The target is an AraC effector-binding domain-containing protein from Chitinophagaceae.

Target sequence: MNIKTYPPLTVLSSIHQTTIAELQKFGPVMAELYAEAGRKSFINGPLHWIYYGMDGNPDTVFTLEIAIPVRKAFLSSRFRVKELDFFKAITFPHEGPWEQLPGSHAQIMERLAENHIPVTNECREVFLNINFAEPEKNMTEIQIGVSPGKTQNRPNARKRLLPVYI

Starting minibinder sequence: MPVQKPLKLTPEEMKEIVKKVKENLEAFKEQSTNDLEAILYFFLAGTDLDYEEALEAFLEFLSR

The two are predicted to dock like this:
């Protein structure tokens, strides 16, 4: 298992409360995020989809953050420029169509549970490469949070870890 | 995860649109080809635009 700590990252972000069934609706949001990031700054890395409280249950409402790295901060009336905190995660490469990501998440979470790895409620999909003609060649990094953020003053460090995804 | 649908455009047409964006829009001149292709993909998702329609619409979209 490959553990990494990702440094803070400046992103243009859009935050949503949603369910698994509604995830197909965010294409227009991504187009608008990208366009604003490019017009006002400089797109400085891959698309991130960040999940807080996703548990694989179709009835669960969870937080989705769609984030695009940007070079410099700017004001946006529609989206938020923010700094993502340090993120310690076990990372898993995923090569292939995005439709296979839910199965990979389920397999990863089963493996982590079998090895007694405590996880946080934060999970990220980082779309390192998107191949439009050949989705089999997409490269996505799945990052499963394995500890709270980096500060001693973080509230509520006793919360239960995220349940296993589907 | 986002939904990925096949596009009507070929990879060569996508690259040509990105080239035209860099030639015509100063804000995007130094953007990577991969990033601009991703923007174009998400902009076109769910549409049936051909090359000329996509180029015109995408340039207008990015110029807003």
């Amino acid at each position: 298992m490959n553990i990494k700590t990702y440094p803070p990252l400046t992103v243009l972000s859009s935050i949503h409360q949603t369910t698994i069934a509604e995830l197909q609706k965010f294409g227009p949001v991504m187009a608008e995020l990208y366009a604003e990031a490019g017009r006002k700054s400089f797109i400085n890395g891959p698309l991130h989809w960040i999940y807080y409280g996703m548990d694989g249950n179709p009835d669960t409402v969870f937080t989705l953050e769609i984030a695009i790295p940007v070079r410099k901060a700017f004001l946006s009336s529609r989206f938020r420029v923010k700094e993502l905190d340090f993120f310690k995660a076990i990372t898993f490469p995923h090569e292939g169509p995005w439709e296979q990501l839910p199965g990979s998440h389920a397999q990863i979470m089963e493996r982590l549970a079998e090895n007694h790895i405590p996880v946080t409620n934060e999970c990220r999909e980082v779309f390192l490469n998107i191949n439009f003609a050949e989705p089999e060649k997409n490269m996505t990094e799945i990052q499963i949070g394995v500890s709270p953020g980096k500060t001693q003053n973080r509230p509520n460090a006793r919360k239960r870890l995220l349940p296993v995804y589907i | 995860m986002p939904v990925q649908k096949p596009l009507k455009l070929t990879p060569e047409e996508m690259k040509e649109i990105v080239k035209k964006v860099k030639e015509n829009l100063e804000a995007f001149k130094e953007q990577s080809t991969n990033d601009l292709e991703a923007i174009l993909y998400f902009f076109l998702a769910g549409t049936d635009l051909d090359y000329e329609e996509a180029l015109e619409a995408f340039l207008e979209f990015l110029s807003r």

Every structure and binding outcome described here is computed rather than measured.

## Variant 1: M1E+D35W+L62R

Binder M1 lies against target W98, L101 and P102, its backbone hydrogen-bonding to Y51 and E125. Binder D35 touches target I43, and binder L62 target A35. Computed binding goes down sharply, and no reliable complex emerges. Placing charges at two nonpolar contacts may be responsible.

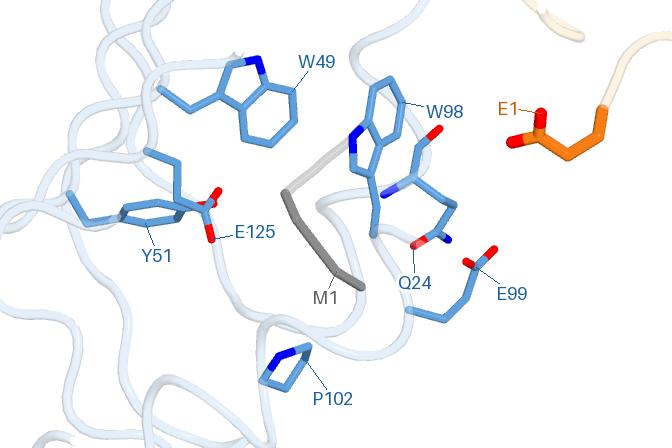
M1E overlaid on the earlier pose, with the old side chain gray, the new orange, and target residues including W98 and E125 blue. Each close-up shows one of several predicted models, with close polar atoms joined by dashes; the description keeps to bonds found in a majority of the models.

## Variant 2: M1N+Q4S+F61V

Besides M1, this variant replaces binder Q4, which hydrogen-bonds to target N131 and N138, and binder F61, which covers target A31, E32 and A35. Computed binding goes down. The asparagine loses target W98 and P102, the serine bonds to E99 instead, and the valine keeps only a backbone bond to R39. Reduced packing is a likely cause.

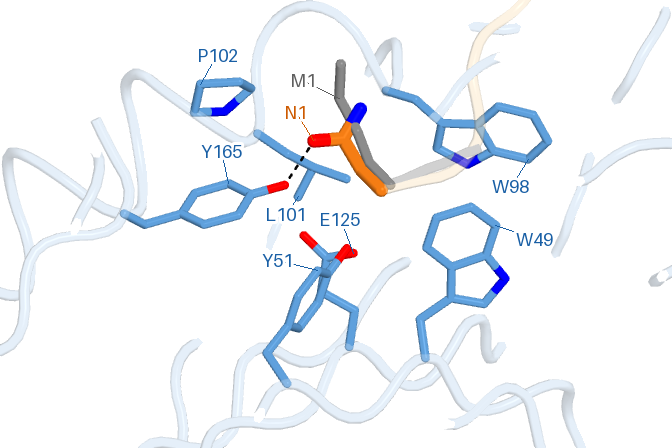
M1N near target Y51, L101 and E125.

## Variant 3: E37K+F42L

In the binder's second helix, E37 touches target F132, while binder F42 nestles among target M30, A31, Y34, L47, W98 and I130. Replacing both sends computed binding far down. The binder's placement becomes uncertain, perhaps because leucine cannot fill the ring's hydrophobic site.

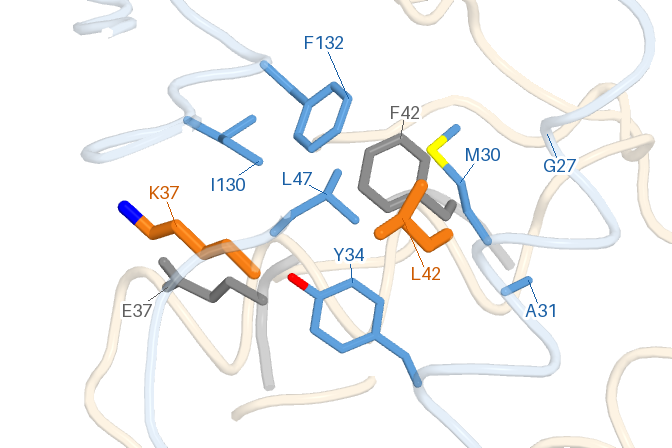
E37K+F42L near target M30, Y34 and F132.

## Variant 4: E37K+F42K

The same binder residues, facing target F132 and the hydrophobic site, both become lysine. Again computed binding goes down steeply, without a dependable pose. Burying a charge in that site would probably be costly.

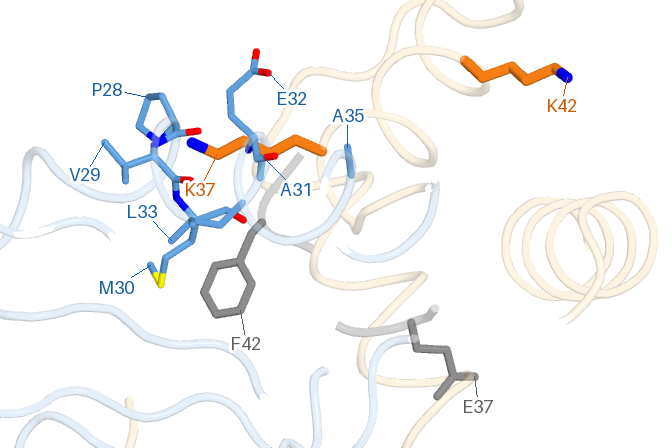
E37K+F42K overlaid on the earlier pose, near target M30 and A31.

## Variant 5: F28Y+Q31K

In a binder loop, F28 rests on target G38 and R39, and binder Q31 hydrogen-bonds to the backbone of target I43. Computed binding is essentially unchanged, and the pair is not kept. The tyrosine retains target R39 and the lysine bonds to the backbone of G38, suggesting an adaptable edge.

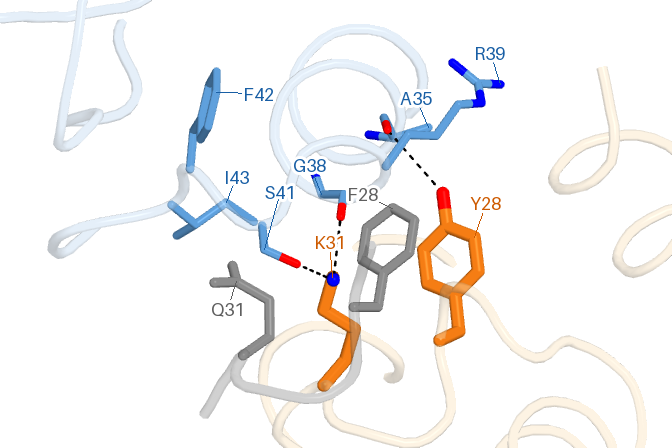
F28Y+Q31K near target G38, R39 and I43.

## Variant 6: F28L+D35E+F42I

Binder F28, D35 and F42 meet target R39, I43 and the hydrophobic site, respectively. This combination takes computed binding far down and yields no trustworthy pose. Branched isoleucine may fit the ring's space poorly, although the other replacements could contribute.

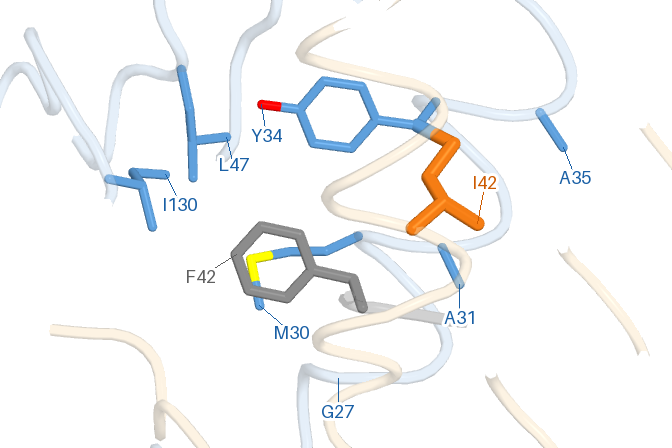
F42I near target M30, Y34 and L47.

## Variant 7: V3L+F42L

Binder V3, which touches target Q24, becomes leucine, as does binder F42 in the hydrophobic site. Computed binding goes down heavily. No settled complex forms in the prediction although both positions stay nonpolar, which suggests that shape matters too.

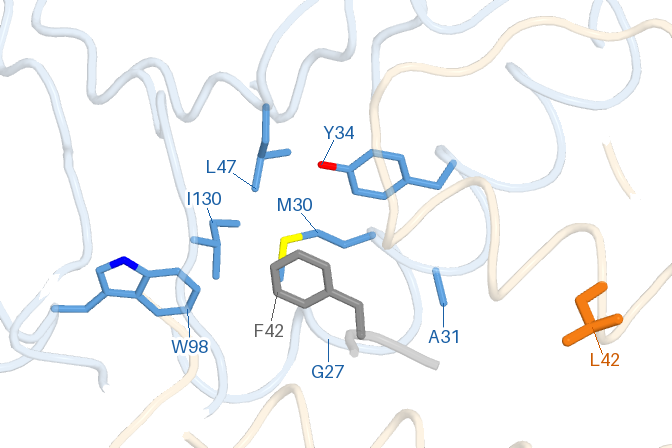
F42L overlaid on the earlier pose, near target Y34 and W98.

## Variant 8: Q4S+F42L

Binder Q4, lying against target W98 and P135, is shortened alongside the same ring replacement. Computed binding goes down greatly, leaving the pose unresolved. Variant 2 holds a pose with Q4S, so suspicion falls on F42L.

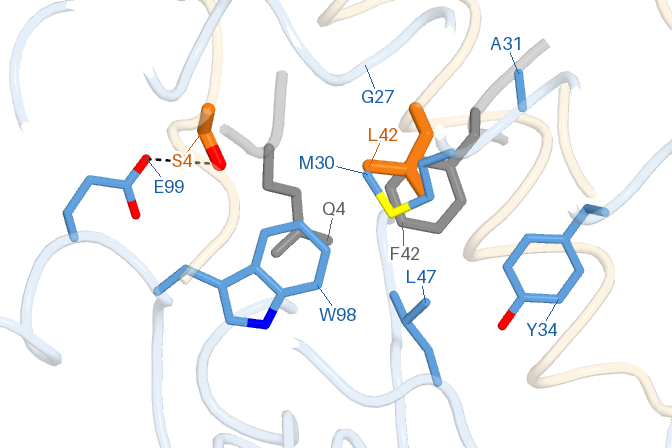
Q4S+F42L near target Y34, W98 and E99.

## Variant 9: M1P+K5Y

Binder M1 sits against target W98, L101 and P102, whereas binder K5 has no stable partner. Computed binding goes up, and this variant displaces the starting sequence as the best design so far. The proline contacts target L101, P102 and E125, while the tyrosine lies on G27 and hydrogen-bonds to the backbone of Q24. This added foothold may explain the gain, but neither replacement is tested alone.

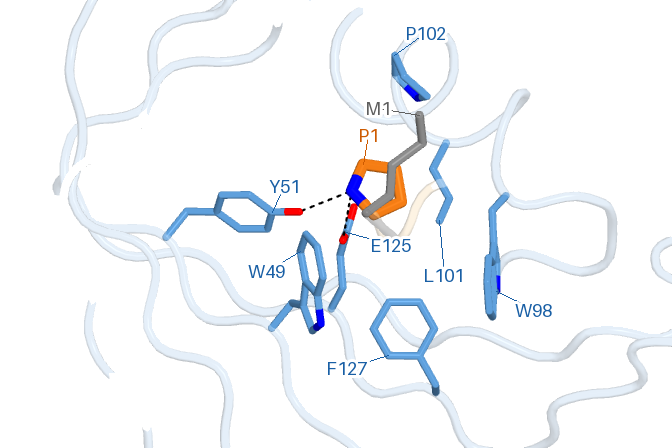
M1P near target L101, P102 and E125.

## Variant 10: P2L+F42I

Binder P2 fits among target M30, W49, W98 and F127, sharing M30 and W98 with binder F42. Computed binding goes down by a wide margin, and the binder cannot be placed reliably. Disturbing adjoining hydrophobic contacts is a plausible reason.

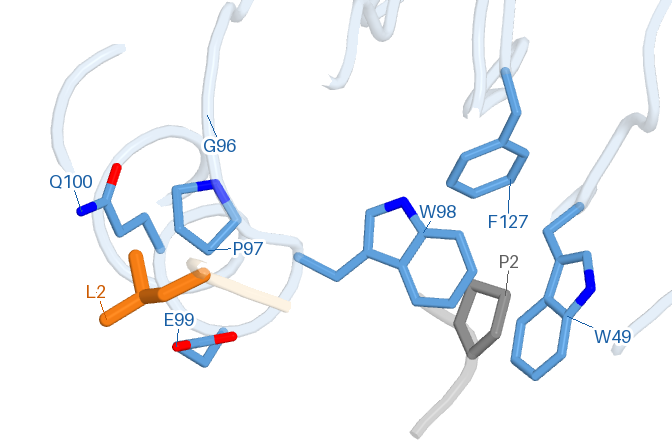
P2L overlaid on the earlier pose, near target W49, W98 and F127.

## Variant 11: V3T+N34Q+I39A

Binder V3 touches target Q24, binder I39 touches target Y34, and binder N34 has no lasting contact. With these replacements computed binding goes up, and all three are carried forward. Threonine and alanine keep their predecessors' partners, while glutamine grazes target L128, N129 and I130. Threonine may suit its polar neighbor better, but the contacts do not clearly explain the gain.

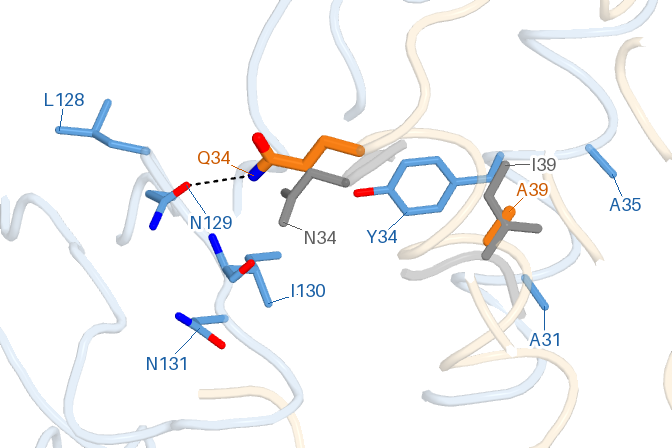
N34Q+I39A near target Y34, L128 and N129.

## Variant 12: T3S+A27E

Binder T3 rests on target Q24, and binder A27 just reaches target G38 and R39. Computed binding goes down sharply from the best design so far. The serine only brushes target Q24, the glutamate's backbone bonds to S41, and binder Y5 and L7 lose target G27 and F132, respectively. A loosened binder N-terminal segment may account for the drop.

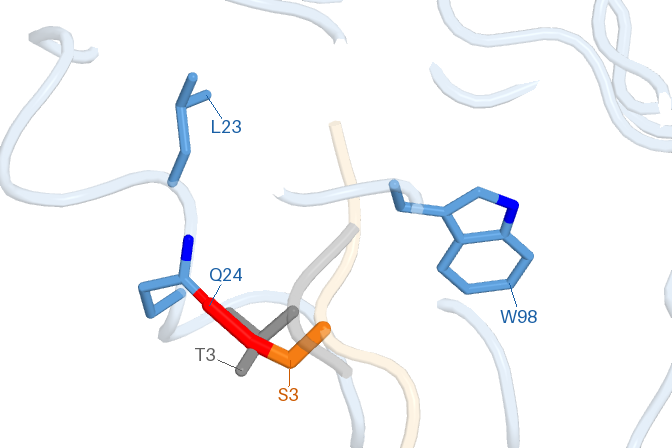
T3S near target L23, Q24 and W98.

## Variant 13: Q34N+F61A

Binder Q34 skims target L128 to I130, while binder F61, in the third helix, covers target A31, E32 and A35. Here computed binding goes down. The asparagine bonds to the backbone of target L128, but the alanine scarcely reaches R39, and binder Y5 loses its hold. As in variant 2, the target helix probably benefits from a broad ring against its alanines.

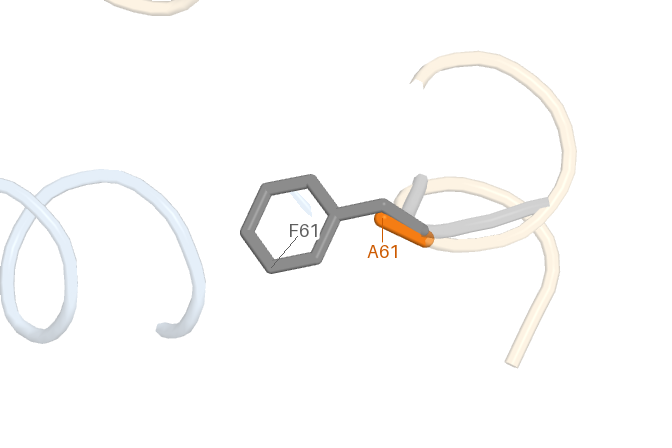
F61A with the old binder overlaid on the new pose, and no target residue close enough to draw.

## Variant 14: P2V+Q31H

Binder P2 contacts target M30, W49, W98 and F127, and binder Q31 bonds to the target backbone at G38, S41 and I43. Computed binding holds about level, so neither replacement is retained. Valine keeps proline's partners, and histidine lies against target G38, F42 and I43, perhaps offsetting the lost hydrogen bonds.

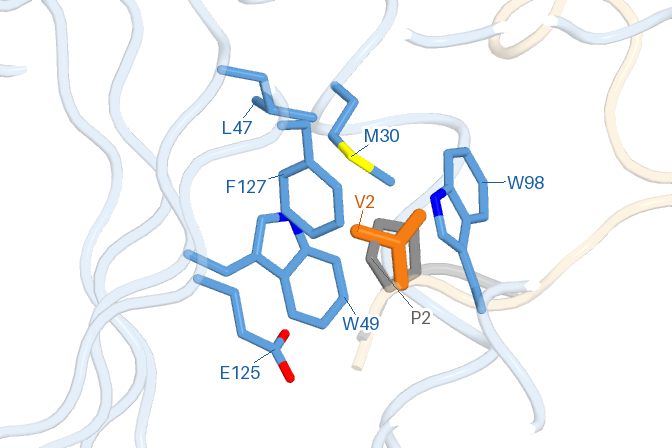
P2V near target M30, W49, W98 and F127.

## Variant 15: Y41L+L62F

Binder Y41 leans on target F132, and binder L62 on target A35, with a backbone bond to R39. Computed binding goes far down. The leucine touches target W98 and F132, while the phenylalanine keeps A35 but not the R39 bond. Binder Y5 also loses its hydrogen bonds, hinting that the altered shapes shift the binder's seating.

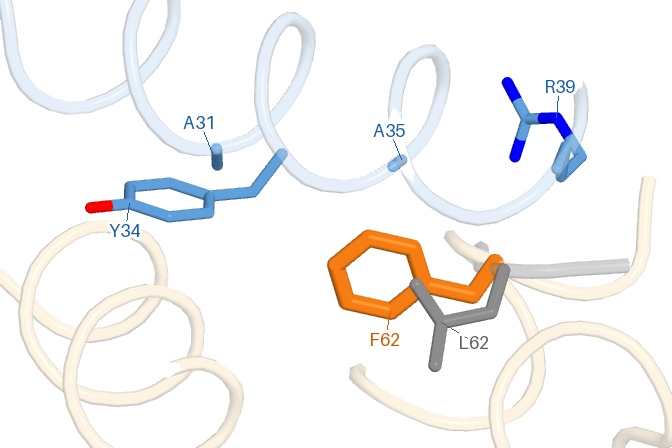
L62F near target A35 and R39.

## Variant 16: V21A+A27V

Binder V21, in the first helix, has no persistent target contact, and binder A27 lightly meets target G38 and R39. Computed binding goes up, and both replacements stay. Binder A21 still lacks a partner, but V27 presses against target R39, plausibly along the arginine's nonpolar stem. The binder's N-terminus also resettles, with T3 gaining a backbone bond to target Q24. Either replacement could contribute.

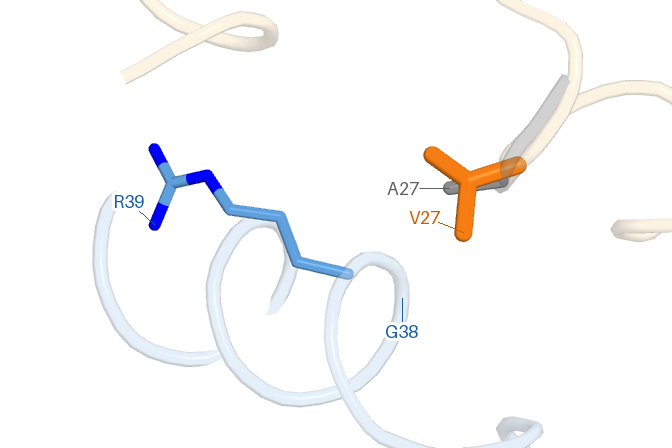
A27V near target G38 and R39.

## The final design and the target's preferences

Variant 16 is the best overall, carrying M1P+V3T+K5Y+V21A+A27V+N34Q+I39A, with computed binding far above the start.

Final sequence: PPTQYPLKLTPEEMKEIVKKAKENLEVFKEQSTQDLEAALYFFLAGTDLDYEEALEAFLEFLSR

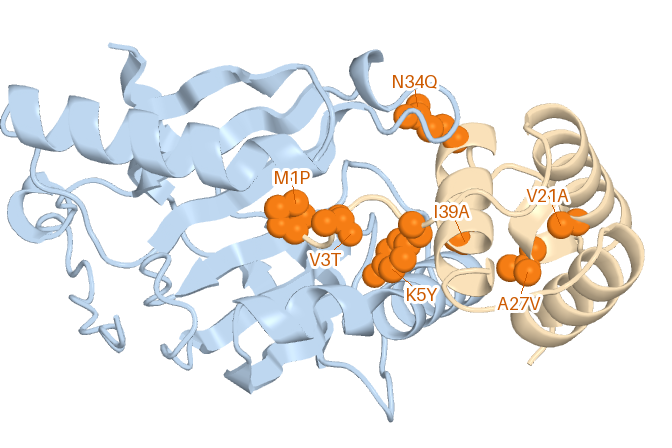
The final complex, with the target pale blue, the binder pale orange and the replaced side chains as orange spheres.

The predictions favor phenylalanine at binder position 42, set among target M30, A31, Y34, L47 and W98. Every variant with leucine, isoleucine or lysine there fares far worse, although each carries other replacements. They also favor keeping binder F61 and L62 against the target helix around A35, and binder Y41 against target F132.

At the binder's N-terminus, the preferred pattern is proline at 1, a compact nonpolar residue (proline or valine) at 2, threonine at 3, glutamine at 4 and tyrosine at 5, combining packing around target W98 with hydrogen bonds to target Q24. Valine at 27, glutamine at 34 and alanine at 39 accompany predicted gains, while binder position 31 accepts several polar side chains. The changes to avoid, judging from combined replacements, are removing the rings at 41, 42 and 61, putting charges on hydrophobic contacts, and pulling binder Y5 away from the target backbone.